# Shaping a minibinder against a STAS domain

A phenylalanine near the start of a helix marks this site on a STAS domain-containing protein from Anaerolineae. Hydrophobic helical residues surround it, and loops run alongside.

Target sequence: MIDVTWTDEGQRIIHYKFQRGWSWDDLYAAESQSLEMAARVAPQPVHIVLDMRESQVIPHNALSHITVVMKRQPPNLASVMFIGANAFVKVLVNMMERLRLNDKTPMIYLNSEKELETRINAINDVDSTSQ

Starting binder, a helical design of 88 residues: SLLKKLADEKLAESQEVMKDLSKDLASKNAMKKAKKIRRIVKELFKLEKENAKEQGAEEEEIQSGDNNAKQVDDIYEFIKSKIEEANN

The predicted pose of the binder on its target:
């Protein structure tokens, strides 16, 4: 099971909480929910927090499933943050970034709750990018 | 811990070799770099497993670390396929 919620009243940060025993189908469902959530606030930028602190187990066939998930990103996605990512996740994501997924979405690794709070506060102090 | 520090160093090393590889996938040294990444990642996952044992991780979590290590060949084959694409 992966729980998907807004972290903030400004609806800028979508939080995925990975529970023990999550499946790739759970991730596909979470992605579909986040696409709908992001569409409701477009063109406002949204960010995703992947919270893996309670589940360090990555199901088999990760490369094929992650490839599918990465193709379905909302157009207003500004960054993806990871908290609790293990070494396998970090290697996988770095490889995808370096050897091509066809996007430029920043992938940010957070080492603590304090780093997450710092990022959330920075996002909520919305830098008015002149668009 | 010492094991966590060593694992972080191996992670950083893998990222540097991957960065170098990505600059020129058609290089004559590309496959050597791919094999180097495979070795570094194997050692990294071994260190992560040992660190988990030191921290008192459940046997199920340790066993799942072994499953992640088995996915190292998938990582290597992906890198190899990208090198082959660059040479075709």

All structures and binding outcomes here are computed, and none has been checked by experiment. Each step makes substitutions in the baseline, the best binder so far, and is compared with it.

## Step 1

What does E48->Q/S64->Y do in helices 2 and 3?

Predicted binding is unchanged. Binder Q48 rests against target A87 as the glutamate did, while Y64 gives up serine's contact with target V57. The larger ring finds no lasting partner.

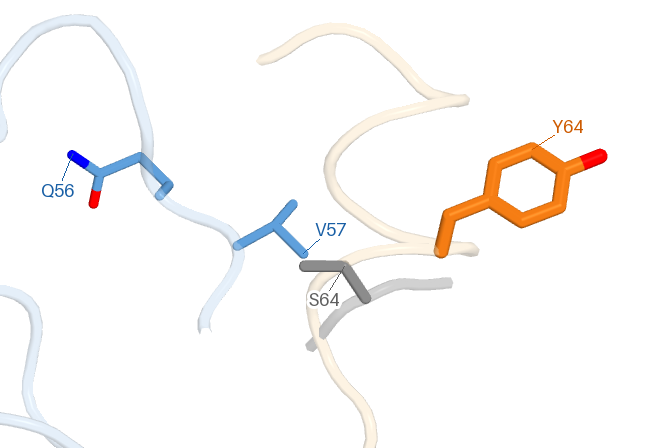
S64->Y near target Q56 and V57, with the old side chain gray, the new one orange and target residues blue. Here and below, any dashes link polar atoms that lie close in one sampled model; the description keeps to bonds found in a majority of the models.

## Step 2

How does N68->Y in helix 3 fare?

Computed binding goes up, and this becomes the baseline. The tyrosine only grazes target F88, which the asparagine lay against, so its own contacts do not explain the gain. The benefit may be indirect: binder E61 gains a salt bridge to target R20, and binder Q63 meets target V57.

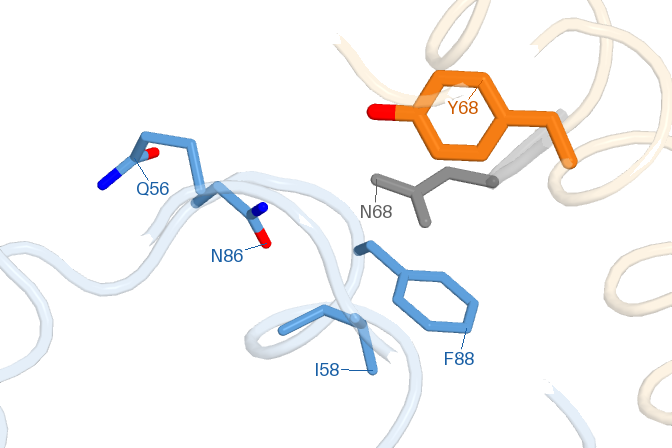
N68->Y with target Q56, I58, N86 and F88.

## Step 3

What follows from L25->K/E61->M, in a loop and helix 3?

Predicted binding holds level. Binder K25 largely loses leucine's contact with target L99, and M61 trades the salt bridge to target R20 for contact with Q56. New contacts elsewhere may compensate.

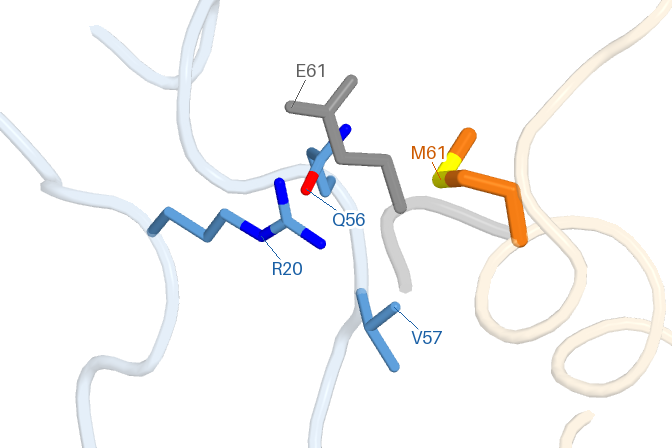
E61->M with target R20, Q56 and V57.

## Step 4

Does I75->F in helix 3 change anything?

Computed binding stays about the same. The isoleucine touches target L92 and M95, and the ring also reaches L63, F88 and V91. However, binder Q71 loses its hydrogen bond to the target I58 backbone and E61 loses its salt bridge, perhaps offsetting the broader packing.

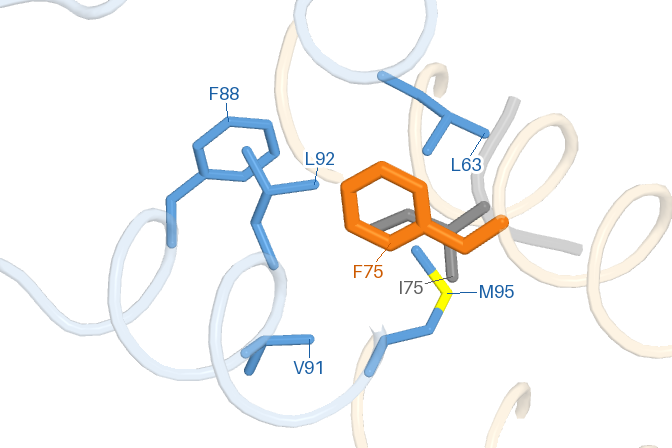
I75->F with target L63, F88, V91, L92 and M95.

## Step 5

What comes of E58->D/Q71->E, in a loop and helix 3?

The pair is predicted to destabilize the complex. Binder D58 loses the salt bridge to target R20. Binder Q71 hydrogen-bonds to the backbone of target I58, P59 and A62, whereas E71 bonds only to that of N61. Glutamate cannot donate hydrogen bonds as an amide does, which may matter, though either substitution could be responsible.

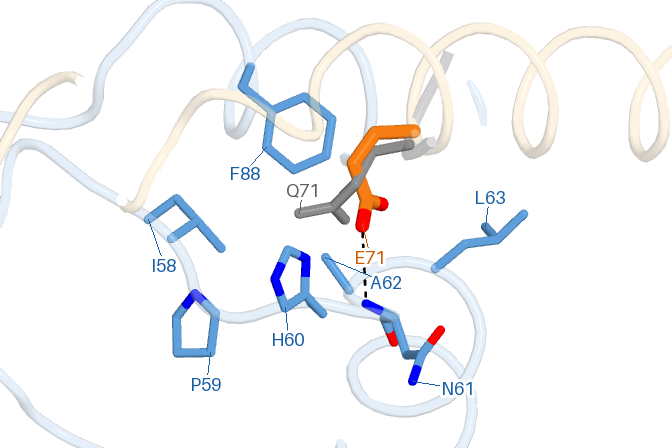
Q71->E with target I58 through L63 and F88.

## Step 6

How does helix 3 take D74->N/S81->D?

Predicted binding is unchanged. Binder position 74 only brushes target N61 and L63 with either residue, and position 81 has no lasting partner. Charge seems to matter little at these peripheral positions.

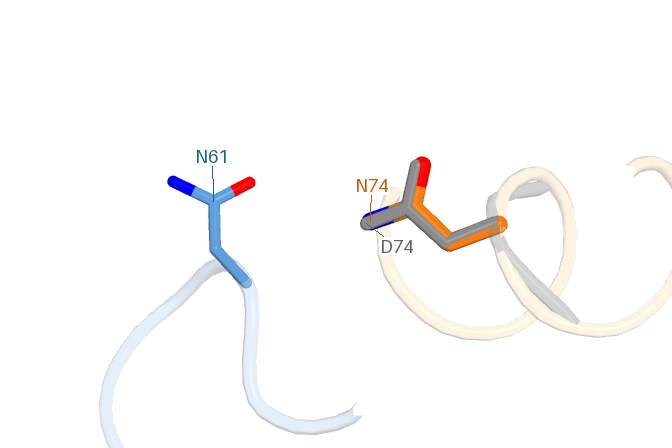
D74->N near target N61.

## Step 7

What is the effect of L44->A in helix 2?

Computed binding shows no real change. Alanine loses leucine's contact with target A87, but binder F45 takes up contact there, which may make the leucine dispensable.

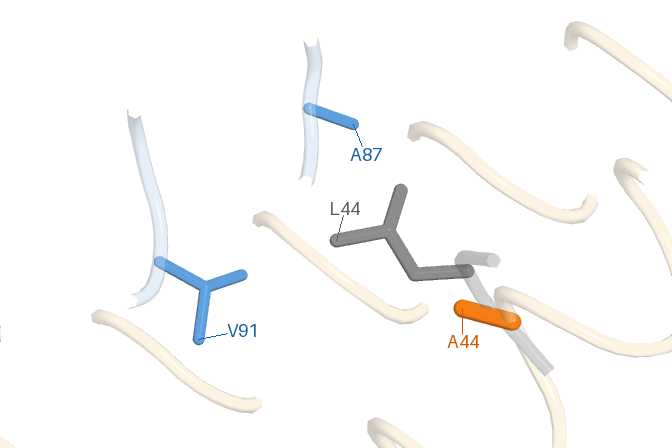
L44->A near target A87 and V91.

## Step 8

Where does E60->D in helix 3 lead?

Predicted binding stays level. The glutamate skims target V57, while the aspartate forms a salt bridge to target R20. Binder E58 and E61 already pair with that arginine in the baseline, so another acid may add little.

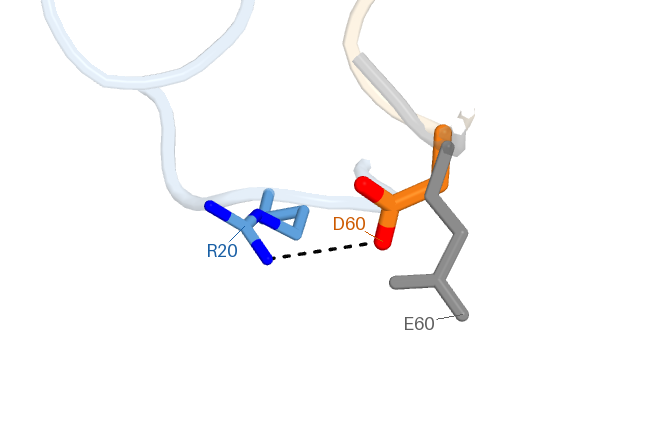
E60->D with target R20.

## Step 9

What happens with V41->L/E58->D, in helix 2 and the following loop?

This design is predicted to bind more tightly and becomes the baseline, retaining Y68. Binder L41 keeps the contact with target V91, and D58 keeps the salt bridge to R20. Binder F45 gains target A87, and E60 and S64 settle against V57, although the E61 salt bridge goes. The longer leucine may fit better, but neither substitution is tested alone.

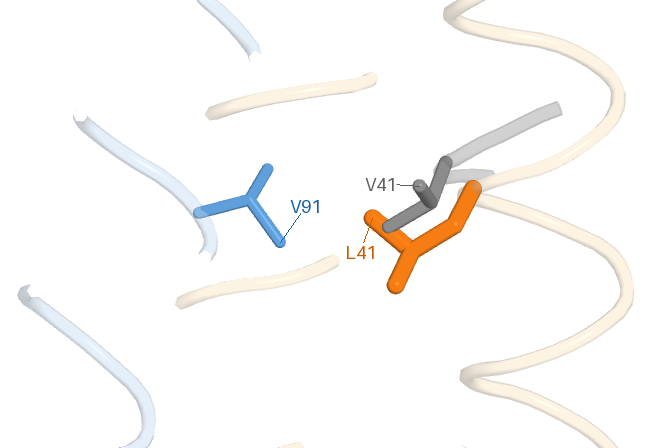
V41->L with target V91.

## Step 10

How does F78->R in helix 3 play out?

Predicted binding is unchanged. The phenylalanine lies against target L63, M95 and L99. Arginine keeps L63 and adds a hydrogen bond to target T67, plausibly making up for the lost hydrophobic contact.

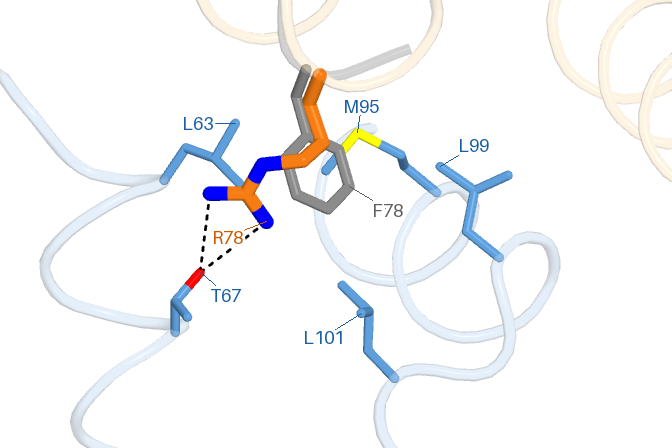
F78->R with target L63, T67, M95, L99 and L101.

## Step 11

Does L11->K in helix 1 make a difference?

Computed binding hardly moves. Leucine's contact with target K90 gives way to a pair of nearby positive charges. Flexible lysines exposed to water may soften the repulsion.

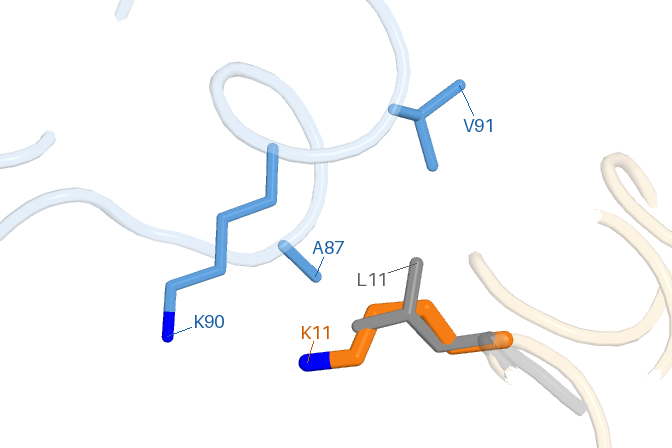
L11->K with target A87, K90 and V91.

## Step 12

What does N29->K/L41->V do in helix 2?

Computed binding goes down sharply. Binder position 29 has no lasting target contact either way, while V41 scarcely reaches target V91. Binder E60 and S64 leave target V57, and N67 loses its hydrogen bond to the I58 backbone. Shortening residue 41 is the likelier cause, although valine does reach V91 in earlier baselines and K29 cannot be excluded.

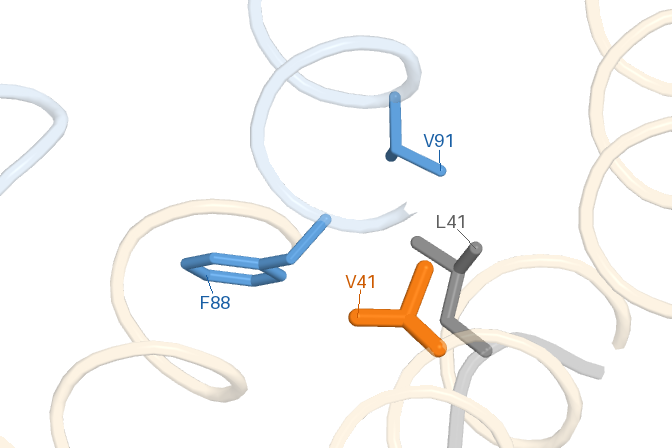
L41->V with target F88 and V91.

## Step 13

What results from S22->T in helix 1?

Predicted binding remains about the same. Threonine keeps serine's contact with target R98 and adds L99, as does binder K82 elsewhere. An extra methyl group here apparently counts for little.

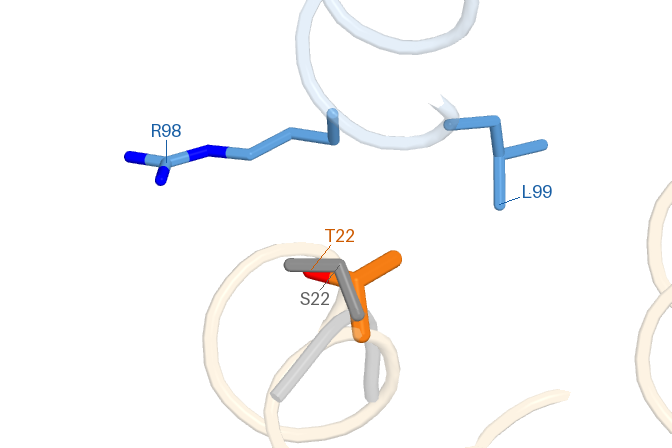
S22->T with target R98 and L99.

## Step 14

How does M18->Y in helix 1 turn out?

The substitution is computed to be unfavorable. Methionine spans target M95, R98 and L99. Tyrosine loses L99, and so does binder L25. A rigid ring probably follows this surface less well than a flexible chain.

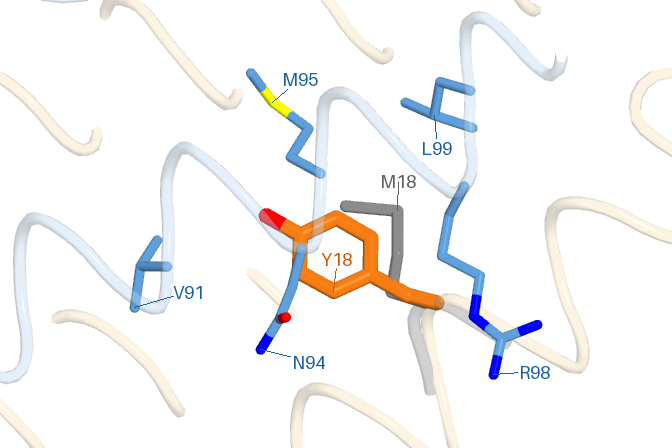
M18->Y with target V91, N94, M95, R98 and L99.

## Step 15

What is the outcome of M18->L/Y68->Q in helices 1 and 3?

Predicted binding is reduced. Binder L18 keeps methionine's partners and adds target N94. In this baseline, binder Y68 touches target I58 and F88 and hydrogen-bonds to N86 and the I58 backbone, but glutamine keeps only F88. That makes position 68 the stronger suspect, without clearing L18.

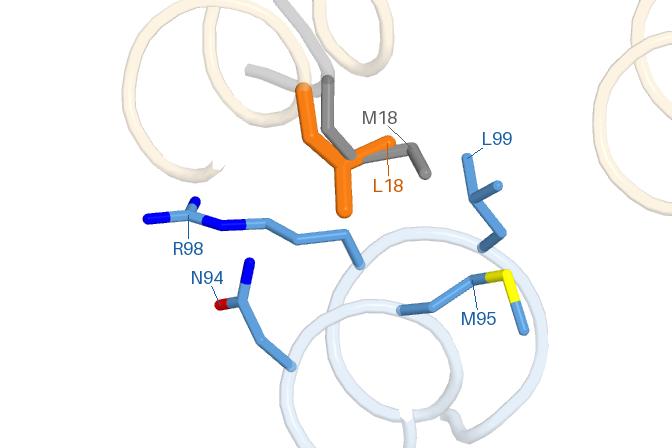
M18->L with target N94, M95, R98 and L99.

## Step 16

How does D58->E/Y68->N, in a loop and helix 3, compare?

The design is predicted to bind more weakly. Binder E58 preserves the salt bridge to target R20, but N68 retains only F88, and binder Q71 loses its hydrogen bonds to the target P59 and N61 backbone. The resemblance to step 15 suggests that tyrosine helps seat helix 3 against the target loop.

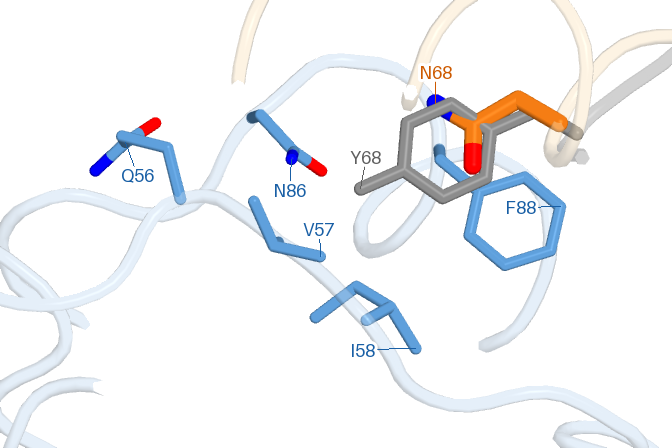
Y68->N with target Q56, V57, I58, N86 and F88.

## Step 17

What about L41->K/D58->P, in helix 2 and the following loop?

Computed binding goes down. Binder K41 still touches target V91 but brings charge to a hydrophobic spot. P58 cannot form a salt bridge to target R20, though binder E61 supplies one. Binder Y68 also loses its hydrogen bond to the target I58 backbone. Either substitution could be to blame.

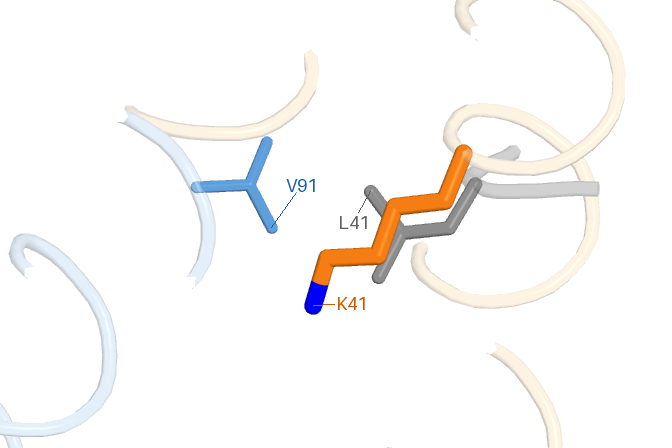
L41->K with target V91.

## Step 18

What effect has K19->Q in helix 1?

Predicted binding is unchanged. Glutamine keeps the contact with target R98 and removes the like charge beside it, suggesting that the repulsion is mild.

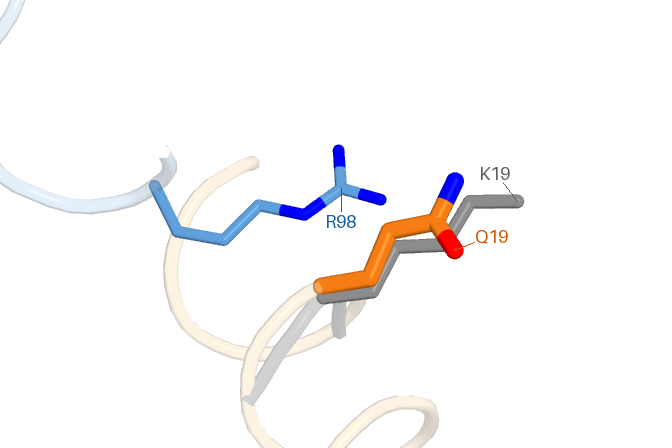
K19->Q with target R98.

## Step 19

What comes of Q15->H/Q71->M in helices 1 and 3?

The pair is computed to be unfavorable. Binder H15 keeps the contact with target N94. M71 still touches target H60 and F88 but loses glutamine's hydrogen bonds to the backbone of P59, N61 and A62. Together with step 5, this points to the amide, though neither step isolates it.

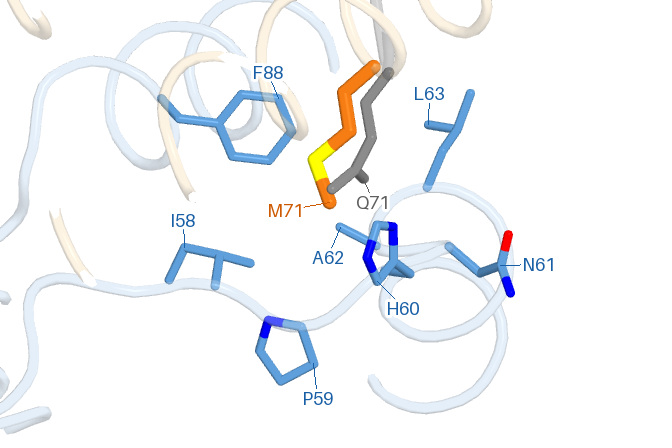
Q71->M with target I58 through L63 and F88.

## What this target wants from a binder

The best design comes from step 9 and carries V41->L/E58->D/N68->Y. Its predicted binding is far better than the starting binder's, and its modelled interface is confident.

Final sequence: SLLKKLADEKLAESQEVMKDLSKDLASKNAMKKAKKIRRILKELFKLEKENAKEQGADEEEIQSGDNYAKQVDDIYEFIKSKIEEANN

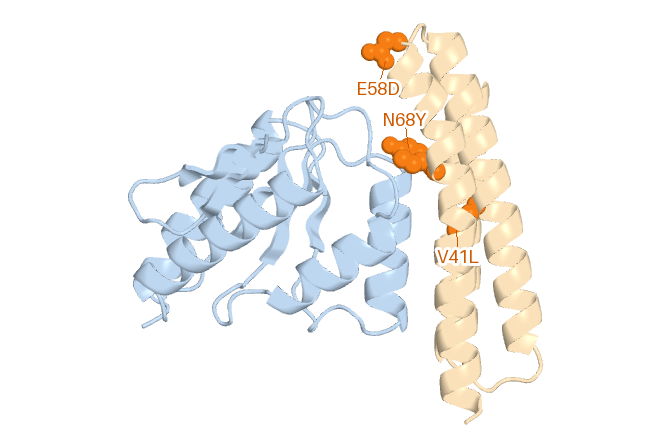
The final complex, with the target pale blue, the binder pale orange and side chains that differ from the start as orange spheres.

Along the target loop from V57 to A62, the predictions favor hydrogen bonds to the backbone. Binder Y68 combines these with contact to target F88, and the amides N67 and Q71 supply more. An acidic residue at binder position 58 pairs with target R20, though an added salt bridge there brings no computed gain.

Against the target's helices, the predictions favor hydrophobic side chains of fitting shape: binder L41 at V91, F45 at A87 and F88, I75 at L92 and M95, and flexible M18 across M95, R98 and L99. Binder positions 11, 19, 22, 44 and 78 tolerate the substitutions tried.

The predictions argue against tyrosine at binder position 18. Less certainly, because these come paired with other substitutions, they also argue against shortening or charging L41, replacing Y68 with a smaller amide, and removing the amide of Q71.